The starting design is a nanobody (VHH) of 123 residues, directed at an ASCH domain-containing protein from Aeromicrobium. All structures and binding effects described here are computational predictions, with no experiments behind them.

Target sequence, possibly one domain of the protein: MTFTLRAGDRVMVNGRLRNVTALDAVWAPRVRDRLVELARVRSTTTYGALKEDLGLPHPANGFGRILDLVAEDCRRRQEPRLDALVVTVEHDEVGAGHGEGAAAQREKVYAHWV

Starting nanobody: QVQLQESGGGLVQAGGSLRVSCAASGRILSASRVAWFRQAPGKEREFLAAMTYSGRTYYGDSVRGRFTISRDYAKNSVDLQLDGLRPEDTAVYYCAAGFNGFDAVDPSRYNYWGQGTQVTVSS

This is the structural model for those sequences.
């Protein structure tokens, strides 16, 4: 399935205006596809693991924009938020979509993709 | 849930070769790392080789130049080719998988393990 955002799109995600760059348009779909693979095995991941697995060029402070674009793609597809699978190294239940409902969101993701 | 199964073990004479394979009920090639370890009776598990999601490989010192890890996309498996086998290579060979980035040689970083396949090398 084709990623729903394209270079040049302007989107409001999590209270932030994101301009989709050419680099984002290359990498956000790849992050999405990796997160789907992990969803199918009921796994989580981290920024560091994704960077190593995929060779992401984005530094840590730019990764949040990629996760926002993935979350918006999920919203447009009416799918659970895949960015919930990205947790911090020391906090398994919290990732890019911080907050109390992250574990419940992950269970919705697993139910959708498993 | 990932369930791993090793195959290809057996009895072989010194100098011989075997190929052991690691397959999974899920997608083994989705793992961040797939690794082979071995354990002889009374010894600690020994790291042999690992392959990352991106295709990089790592080898333990004891197997340098003799063992080769590879993917088999047709079988959806990660294989270890064992060449130049010696009696001291006799062990149970284990496959392991991890889905988060980490140190490839540390067995505590792998959450999914197979049951093992016996490799016995006779003199």
């Amino acid at each position: 399935m084709t990623f729903t955002l394209r270079a040049g799109d302007r989107v409001m995600v999590n209270g932030r205006l994101r301009n989709v760059t050419a680099l984002d348009a290359v990498w956000a779909p790849r992050v999405r596809d990796r997160l789907v693979e992990l969803a199918r095995v009921r796994s989580t991941t981290t920024y560091g693991a994704l960077k190593e697995d995929l060779g992401l060029p984005h530094p840590a402070n730019g990764f949040g924009r990629i996760l926002d674009l993935v979350a918006e793609d999920c919203r447009r597809r009416q799918e659970p938020r895949l960015d919930a699978l990205v947790v911090t190294v020391e906090h398994d239940e919290v990732g890019a979509g911080h907050g109390e409902g992250a574990a419940a969101q992950r269970e919705k993701v697993y139910a959708h993709w498993v | 849930q990932v369930q791993l199964q090793e195959s290809g073990g057996g009895l072989v004479q010194a100098g011989g070769s075997l190929r052991v394979s690691c397959a999974a009920s899920g997608r083994i090639l989705s793992a961040s790392r797939v690794a082979w370890f071995r354990q002889a009776p009374g010894k600690e598990r020994e790291f042999l080789a690992a392959m990352t999601y991106s295709g990089r490989t790592y080898y333990g010192d004891s197997v340098r130049g003799r063992f080769t890890i590879s993917r088999d996309y047709a079988k959806n498996s990660v294989d270890l080719q064992l060449d130049g086998l010696r009696p001291e290579d006799t062990a149970v060979y284990y496959c392991a998988a991890g889905f988060n980035g980490f140190d490839a040689v540390d067995p505590s970083r792998y959450n999914y393990w197979g049951q093992g396949t016996q490799v016995t090398v006779s003199s």

Residues are numbered sequentially along each chain, without an antibody numbering scheme. The nanobody sits on a mostly helical surface with charged and hydrophobic parts. In CDR1, S30 hydrogen-bonds through its backbone to target R34, S32 hydrogen-bonds to target R34 and D53, and R33 forms a salt bridge with target E52. Y53 of CDR2 lies against target R34, E37 and D53. F99 of CDR3 covers target L38, V41 and S43, and framework V2 also meets V41. Nanobody R27 sits near the like-charged target R40.

Each round mutates the baseline, the best design so far. Mutations always refer to the nanobody.

## Round 1: S30Q/Y53Q

S30 bonds through its backbone to target R34, while Y53 rests against target R34, E37 and D53 and hydrogen-bonds to E37. Replacing both with glutamine is predicted to destabilize the complex severely, and no reliable binding pose emerges. Glutamine can hydrogen-bond but lacks tyrosine's broad ring, a plausible cause that cannot be separated from the change at 30.

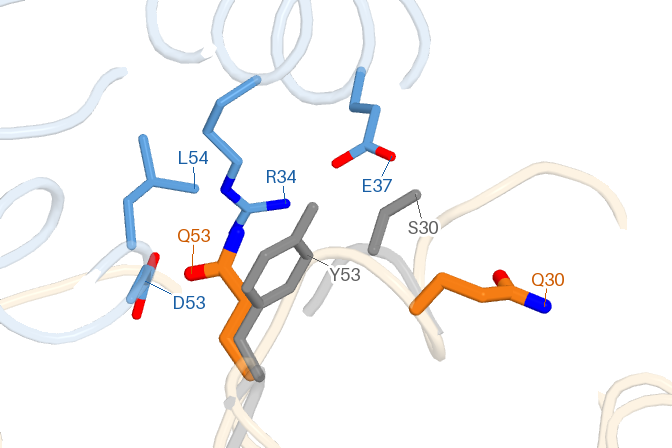
Y53Q and S30Q laid onto the baseline pose near target R34, E37, D53 and L54, with old side chains gray, new ones orange and target residues blue. Here and below, any dashes link polar atoms that lie close in one sampled model; the text follows the consensus of the predictions, so the two can differ.

## Round 2: Y53R/G101R

Arginines replace Y53, with its hydrogen bond to target E37, and CDR3's G101, which only grazes target A49. This is expected to hurt badly, leaving the nanobody's position uncertain. Although acidic residues are nearby, an arginine at 53 would also face target R34, and losing glycine may restrict CDR3.

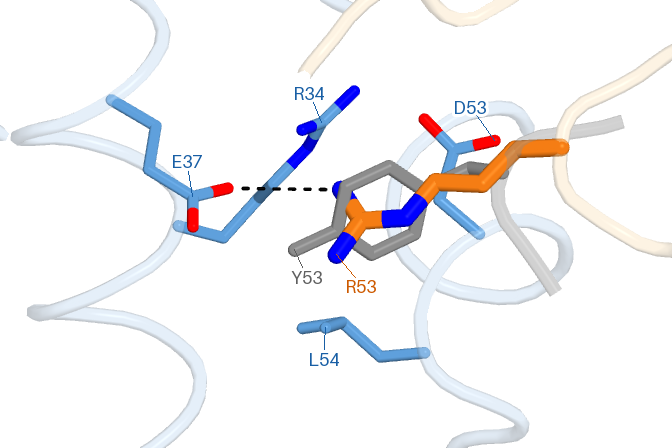
Y53R beside target R34, E37, D53 and L54.

## Round 3: S32R/F99W

S32 hydrogen-bonds to target R34 and D53, and F99 covers target L38, V41 and S43. The pair of mutations is predicted to stabilize the complex greatly and becomes the baseline.

R32 lies against target A49 and D53 and forms salt bridges with both E52 and D53, though it comes close to the positive R34. W99 keeps L38 and V41 but no longer meets S43. Contact with target E37 is gained by S30, while Y53 keeps only its hydrogen bond to that residue. Arginine's reach to two acids and tryptophan's larger hydrophobic face probably suit this surface, but their shares of the gain are unknown.

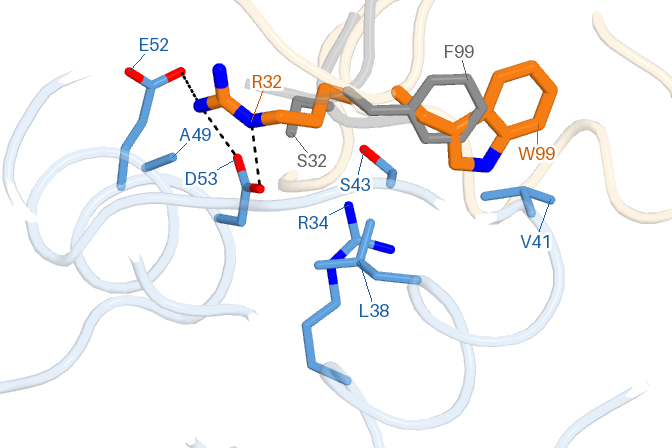
F99W and S32R among target R34, L38, V41, S43, A49, E52 and D53.

## Round 4: S30P/F102Y

S30 now touches target E37 as well as bonding to R34, and F102 in CDR3 leans on target G48, A49 and E52. The prediction is strongly damaging, with no dependable pose. Proline may distort the CDR1 backbone that bonds to R34, or the added hydroxyl at 102 may fit poorly.

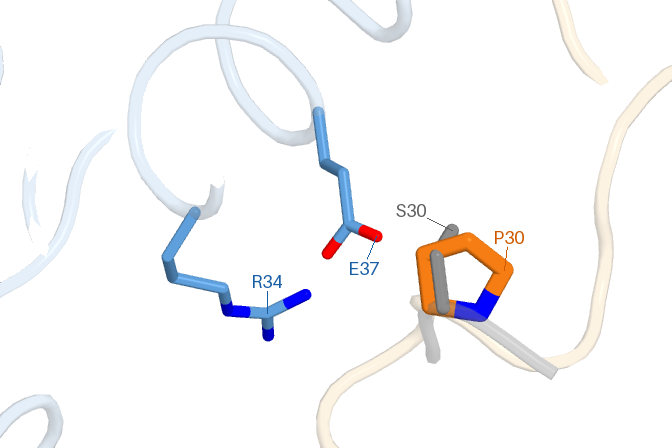
S30P next to target R34 and E37.

## Round 5: R32N/T52H

R32 pairs with target E52 and D53, whereas nanobody T52 in CDR2 has no lasting contact with the target. A large destabilization is predicted, and the docking becomes uncertain. Asparagine is neutral and too short to reproduce the salt bridges, which likely matters, although a bulkier residue at 52 could also disturb CDR2.

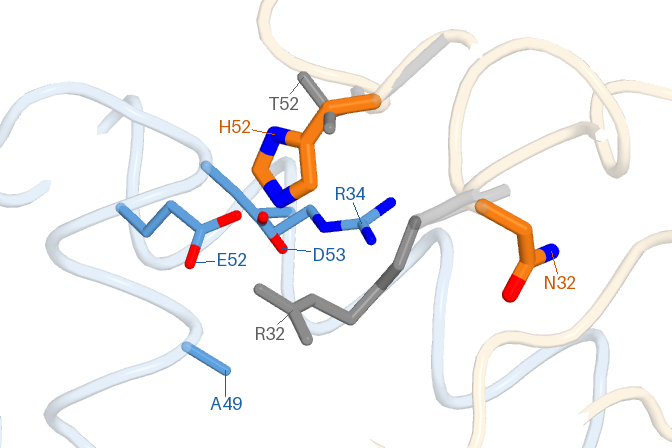
R32N and T52H laid onto the baseline pose, with target R34, A49, E52 and D53.

## Round 6: S30A/N100R

S30 contacts target R34 and E37, and N100 in CDR3 brushes the target loop residues S43 and T44. These mutations are expected to hurt, so the baseline stands. A30 keeps both contacts, showing that neither requires the serine hydroxyl, and R100 only skims target D92. The contacts do not clearly explain the decline.

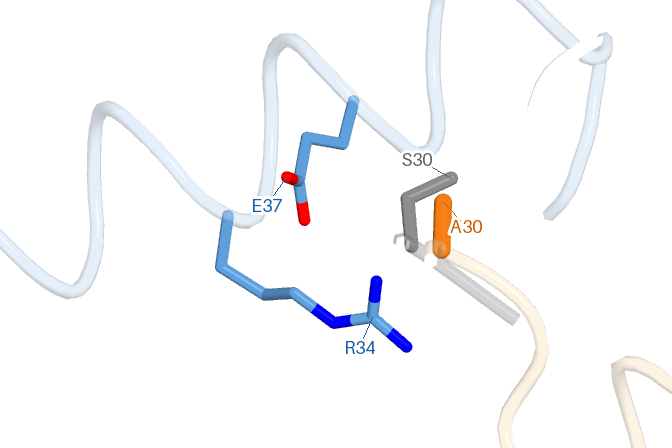
S30A with target R34 and E37.

## Round 7: R33N/F102R

R33 forms a salt bridge with target E52, and F102 rests on target G48, A49 and E52. Changing both is predicted to be very damaging, and the nanobody has no well-defined placement. Losing the ion pair at 33 may be responsible, as may putting a long charged side chain against the small nonpolar G48 and A49.

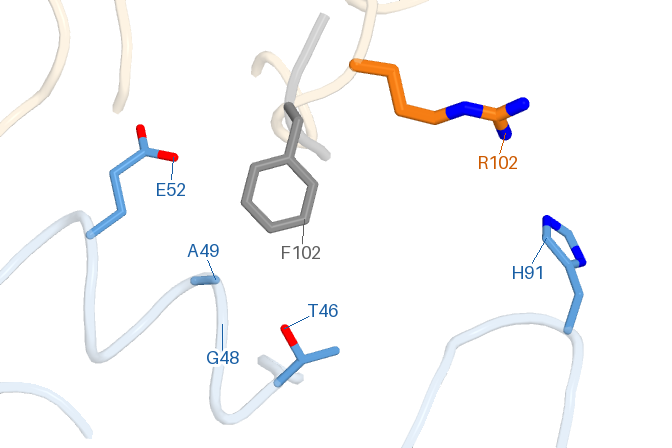
F102R laid onto the baseline pose near target T46, G48, A49, E52 and H91.

## Round 8: S30T/F102N

S30, beside target R34 and E37, gains a methyl group, while F102, against target G48, A49 and E52, loses its ring. The combination is predicted to be advantageous and is carried forward.

T30 keeps both contacts, N102 makes no persistent ones, and nanobody R27 gains a hydrogen bond to the backbone of target R40. The ring at 102 is evidently dispensable here. Threonine may steady CDR1, or the smaller residue at 102 may let the nanobody settle differently, but neither mutation is tested alone.

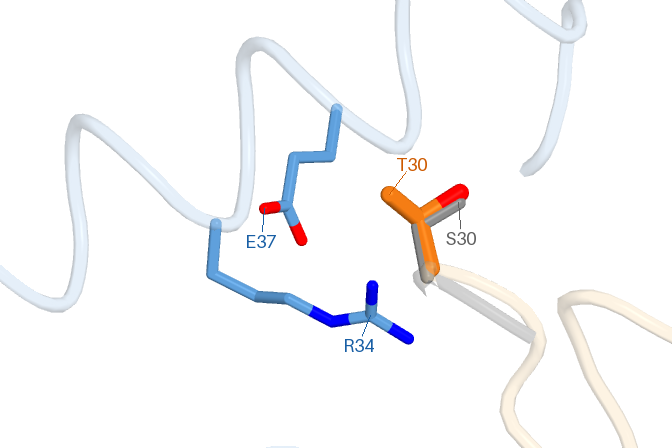
S30T alongside target R34 and E37.

## Round 9: Y53V/R109S/Y112N

Y53 contacts target R34 and D53 and hydrogen-bonds to E37. In CDR3, R109 forms a salt bridge with target D92, and Y112 lightly touches target V41. The triple mutation is expected to hurt greatly and yields no trustworthy pose. Valine has neither tyrosine's reach nor its hydroxyl, a likely cost that is mixed here with two CDR3 changes.

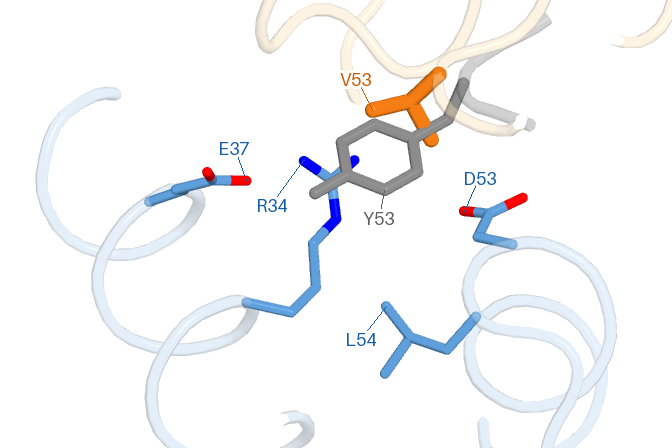
Y53V near target R34, E37, D53 and L54.

## Round 10: R32T/R33K/Y53W

R32 bridges target E52 and D53, R33 is by now only marginally in contact with E52, and Y53 bonds to target E37. This variant is predicted to destabilize the complex sharply, with its orientation unresolved. Threonine cannot make the salt bridges, and tryptophan, though aromatic, lacks tyrosine's hydroxyl. Either loss could outweigh the conservative change at 33.

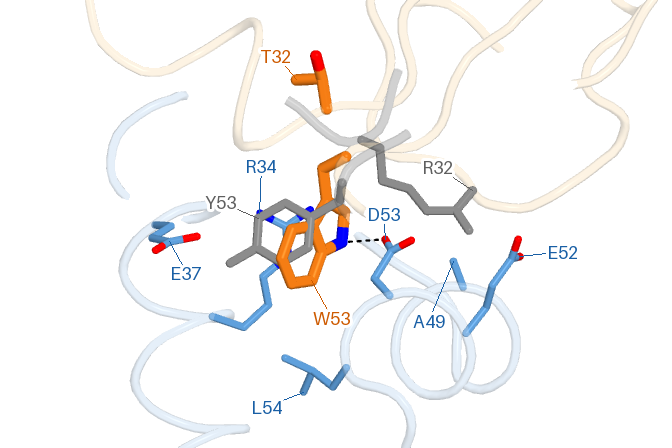
Y53W and R32T with target R34, E37, A49, E52, D53 and L54.

## Round 11: R109K/Y112L

R109 pairs with target D92, and Y112 sits at the fringe of target V41. The mutations are predicted to be tolerated, with about no change, and are not kept. Neither K109 nor L112 holds a consistent contact, so the D92 salt bridge seems to contribute little. This also points toward Y53V as the main problem in round 9, though the substitutions at 109 and 112 differ there.

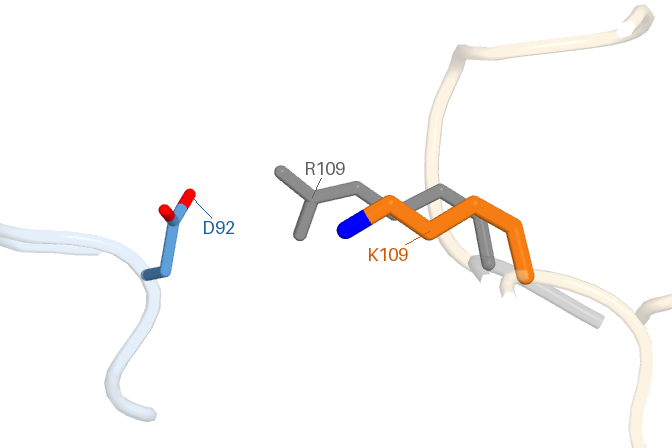
R109K and target D92.

## Round 12: T30P/R32K/S54G

T30 contacts target R34 and E37, R32 pairs with target E52 and D53, and S54 in CDR2 just reaches those same acids. The result is predicted to be highly damaging, without a credible pose. Lysine keeps the charge but may not span two acids as arginine's guanidinium does. Proline and glycine could also reshape their loops.

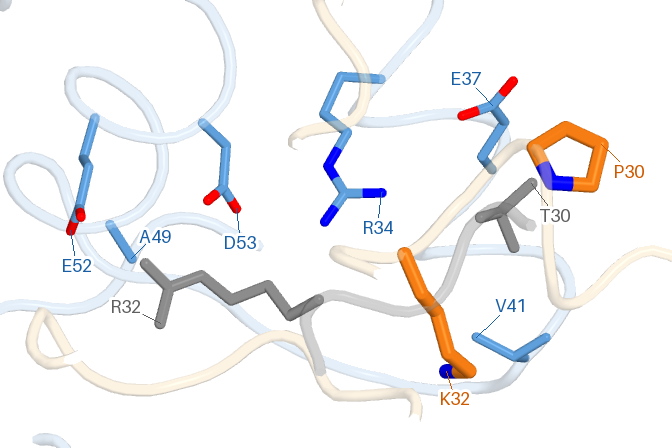
R32K and T30P near target R34, E37, V41, A49, E52 and D53.

## Round 13: R32K/Y53A/S54N

R32 and Y53 both lie against target D53 and bond to E52 and E37 respectively, with S54 at the edge of this patch. Mutating all three is expected to hurt substantially, and no clear binding mode remains. Alanine removes the ring and hydroxyl at 53, so this round cannot show whether lysine alone would serve at 32.

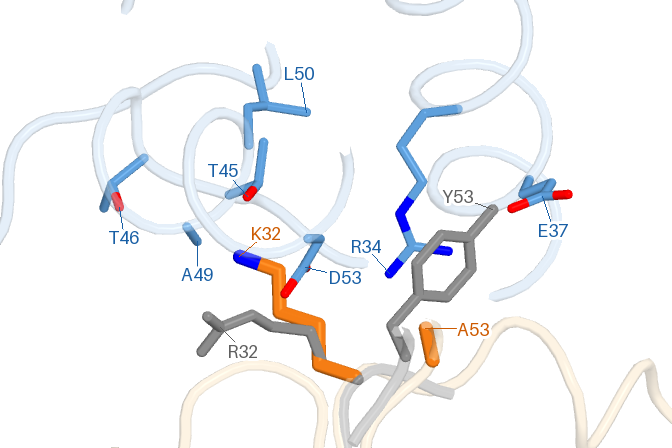
R32K and Y53A laid onto the baseline pose, with target R34, E37, T45, T46, A49, L50 and D53.

## Round 14: R32F/R109A

Both arginines form salt bridges, R32 with target E52 and D53 and R109 with target D92. The complex is predicted to be much less stable, and its arrangement is uncertain. Since the D92 bridge appears expendable in round 11, the likelier cause is phenylalanine at 32, which offers the two acids bulk without a countercharge.

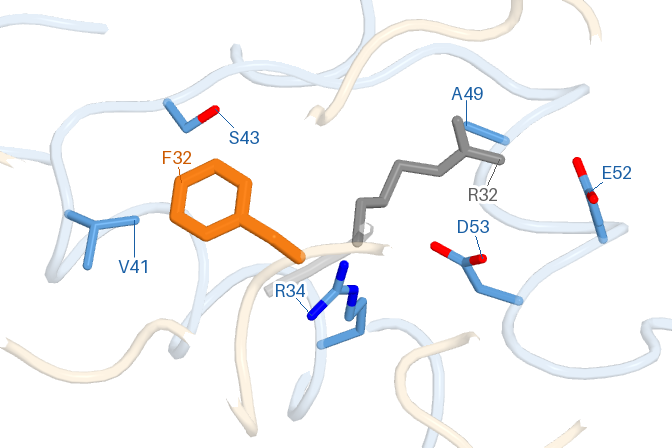
R32F among target R34, V41, S43, A49, E52 and D53.

## Round 15: R32Y/R33S/S54M

All three original residues face target E52, with R32 forming a salt bridge and R33 and S54 only grazing it. Heavy damage is predicted, again without a reliable pose. The variant removes both positive charges from this part of CDR1, and a tyrosine hydroxyl probably cannot compensate.

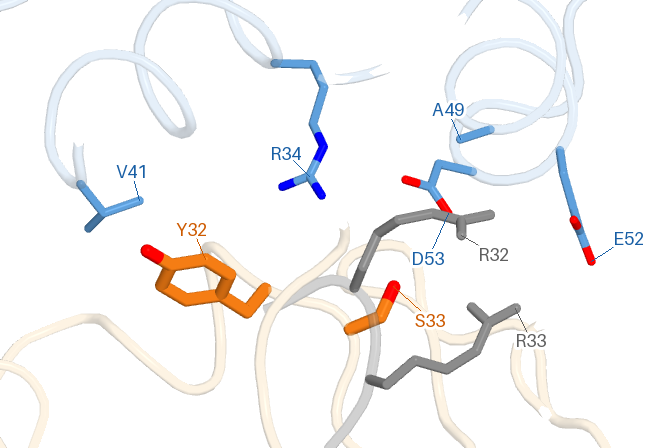
R32Y and R33S near target R34, V41, A49, E52 and D53.

## Round 16: T30N/Y53V

T30 and Y53 both contact target R34 and E37. Their replacement is predicted to destabilize the complex markedly, leaving its geometry in doubt. This repeats the outcome of Y53V with different partners, strengthening the inference that tyrosine matters, although asparagine at 30 may contribute.

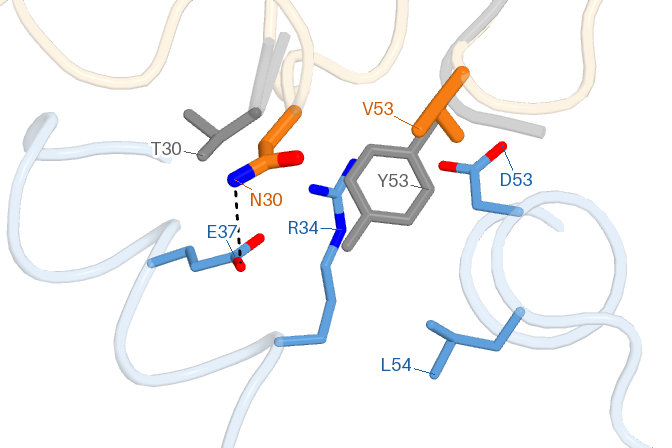
Y53V and T30N beside target R34, E37, D53 and L54.

## Round 17: R27N/G98N/N100R

R27 in CDR1 hydrogen-bonds to the backbone of target R40. In CDR3, G98 has no regular target contact and N100 brushes target S43 and T44. These mutations are expected to help, and the variant becomes the baseline.

R100 hydrogen-bonds to target T44, while N27 and N98 stay out of steady contact. R109 loses its bridge to target D92, and R32 is once more close to target R34. The T44 bond and the removal of a positive charge near R40 may both contribute. N100R is also part of the decline in round 6, where it makes no such bond, so its value may depend on its surroundings.

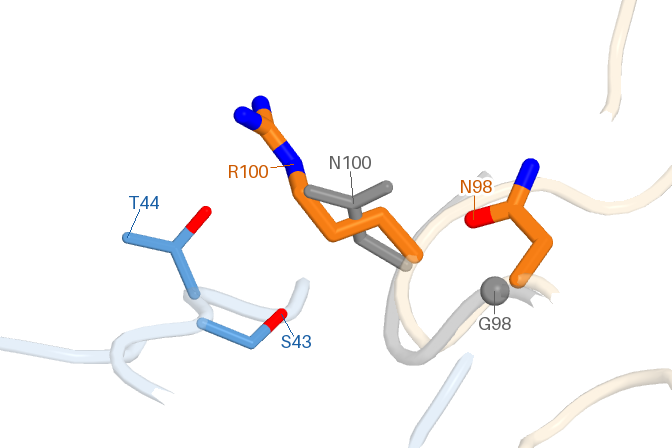
N100R and G98N with target S43 and T44.

## The final design

The best design overall comes from round 17 and carries R27N/S30T/S32R/G98N/F99W/N100R/F102N. It is predicted to bind far better than the start, with a confidently modelled interface.

Final nanobody: QVQLQESGGGLVQAGGSLRVSCAASGNILTARRVAWFRQAPGKEREFLAAMTYSGRTYYGDSVRGRFTISRDYAKNSVDLQLDGLRPEDTAVYYCAANWRGNDAVDPSRYNYWGQGTQVTVSS

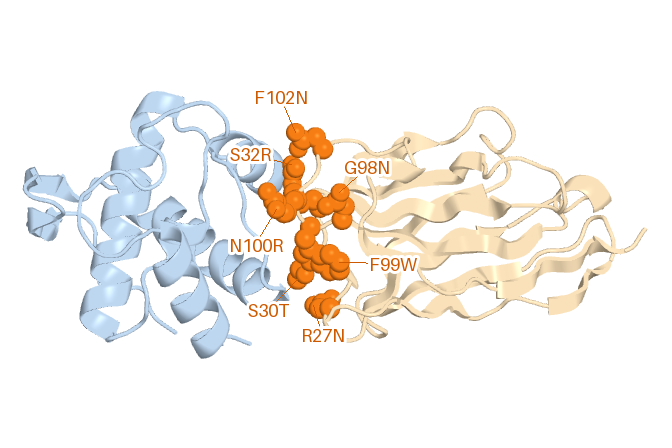
The whole final complex, with the target pale blue, the nanobody pale orange and side chains that differ from the start as orange spheres.

## What this target wants from a binder

The predictions favor positive charge facing target E52 and D53. Arginine at nanobody position 32 reaches both despite the nearby target R34, and R33 adds a salt bridge to E52 in the final design. They also favor tyrosine at 53, lying against target R34 and D53 and bonding to E37. Every variant that replaces R32 or Y53 is predicted to be far worse, though each carries other mutations too.

The hydrophobic target residues L38 and V41 suit a large aromatic at 99, with tryptophan in the best design and V2 alongside. Position 30 appears to suit a small residue, such as threonine, that preserves the backbone bond to target R34. Arginine at 100 may help when it can reach target T44.

The ring at 102 and the salt bridge to target D92 look optional. The changes to avoid, according to the predictions, are replacing R32, even with lysine, replacing Y53, even with tryptophan, and, less certainly, putting proline or an amide side chain at 30.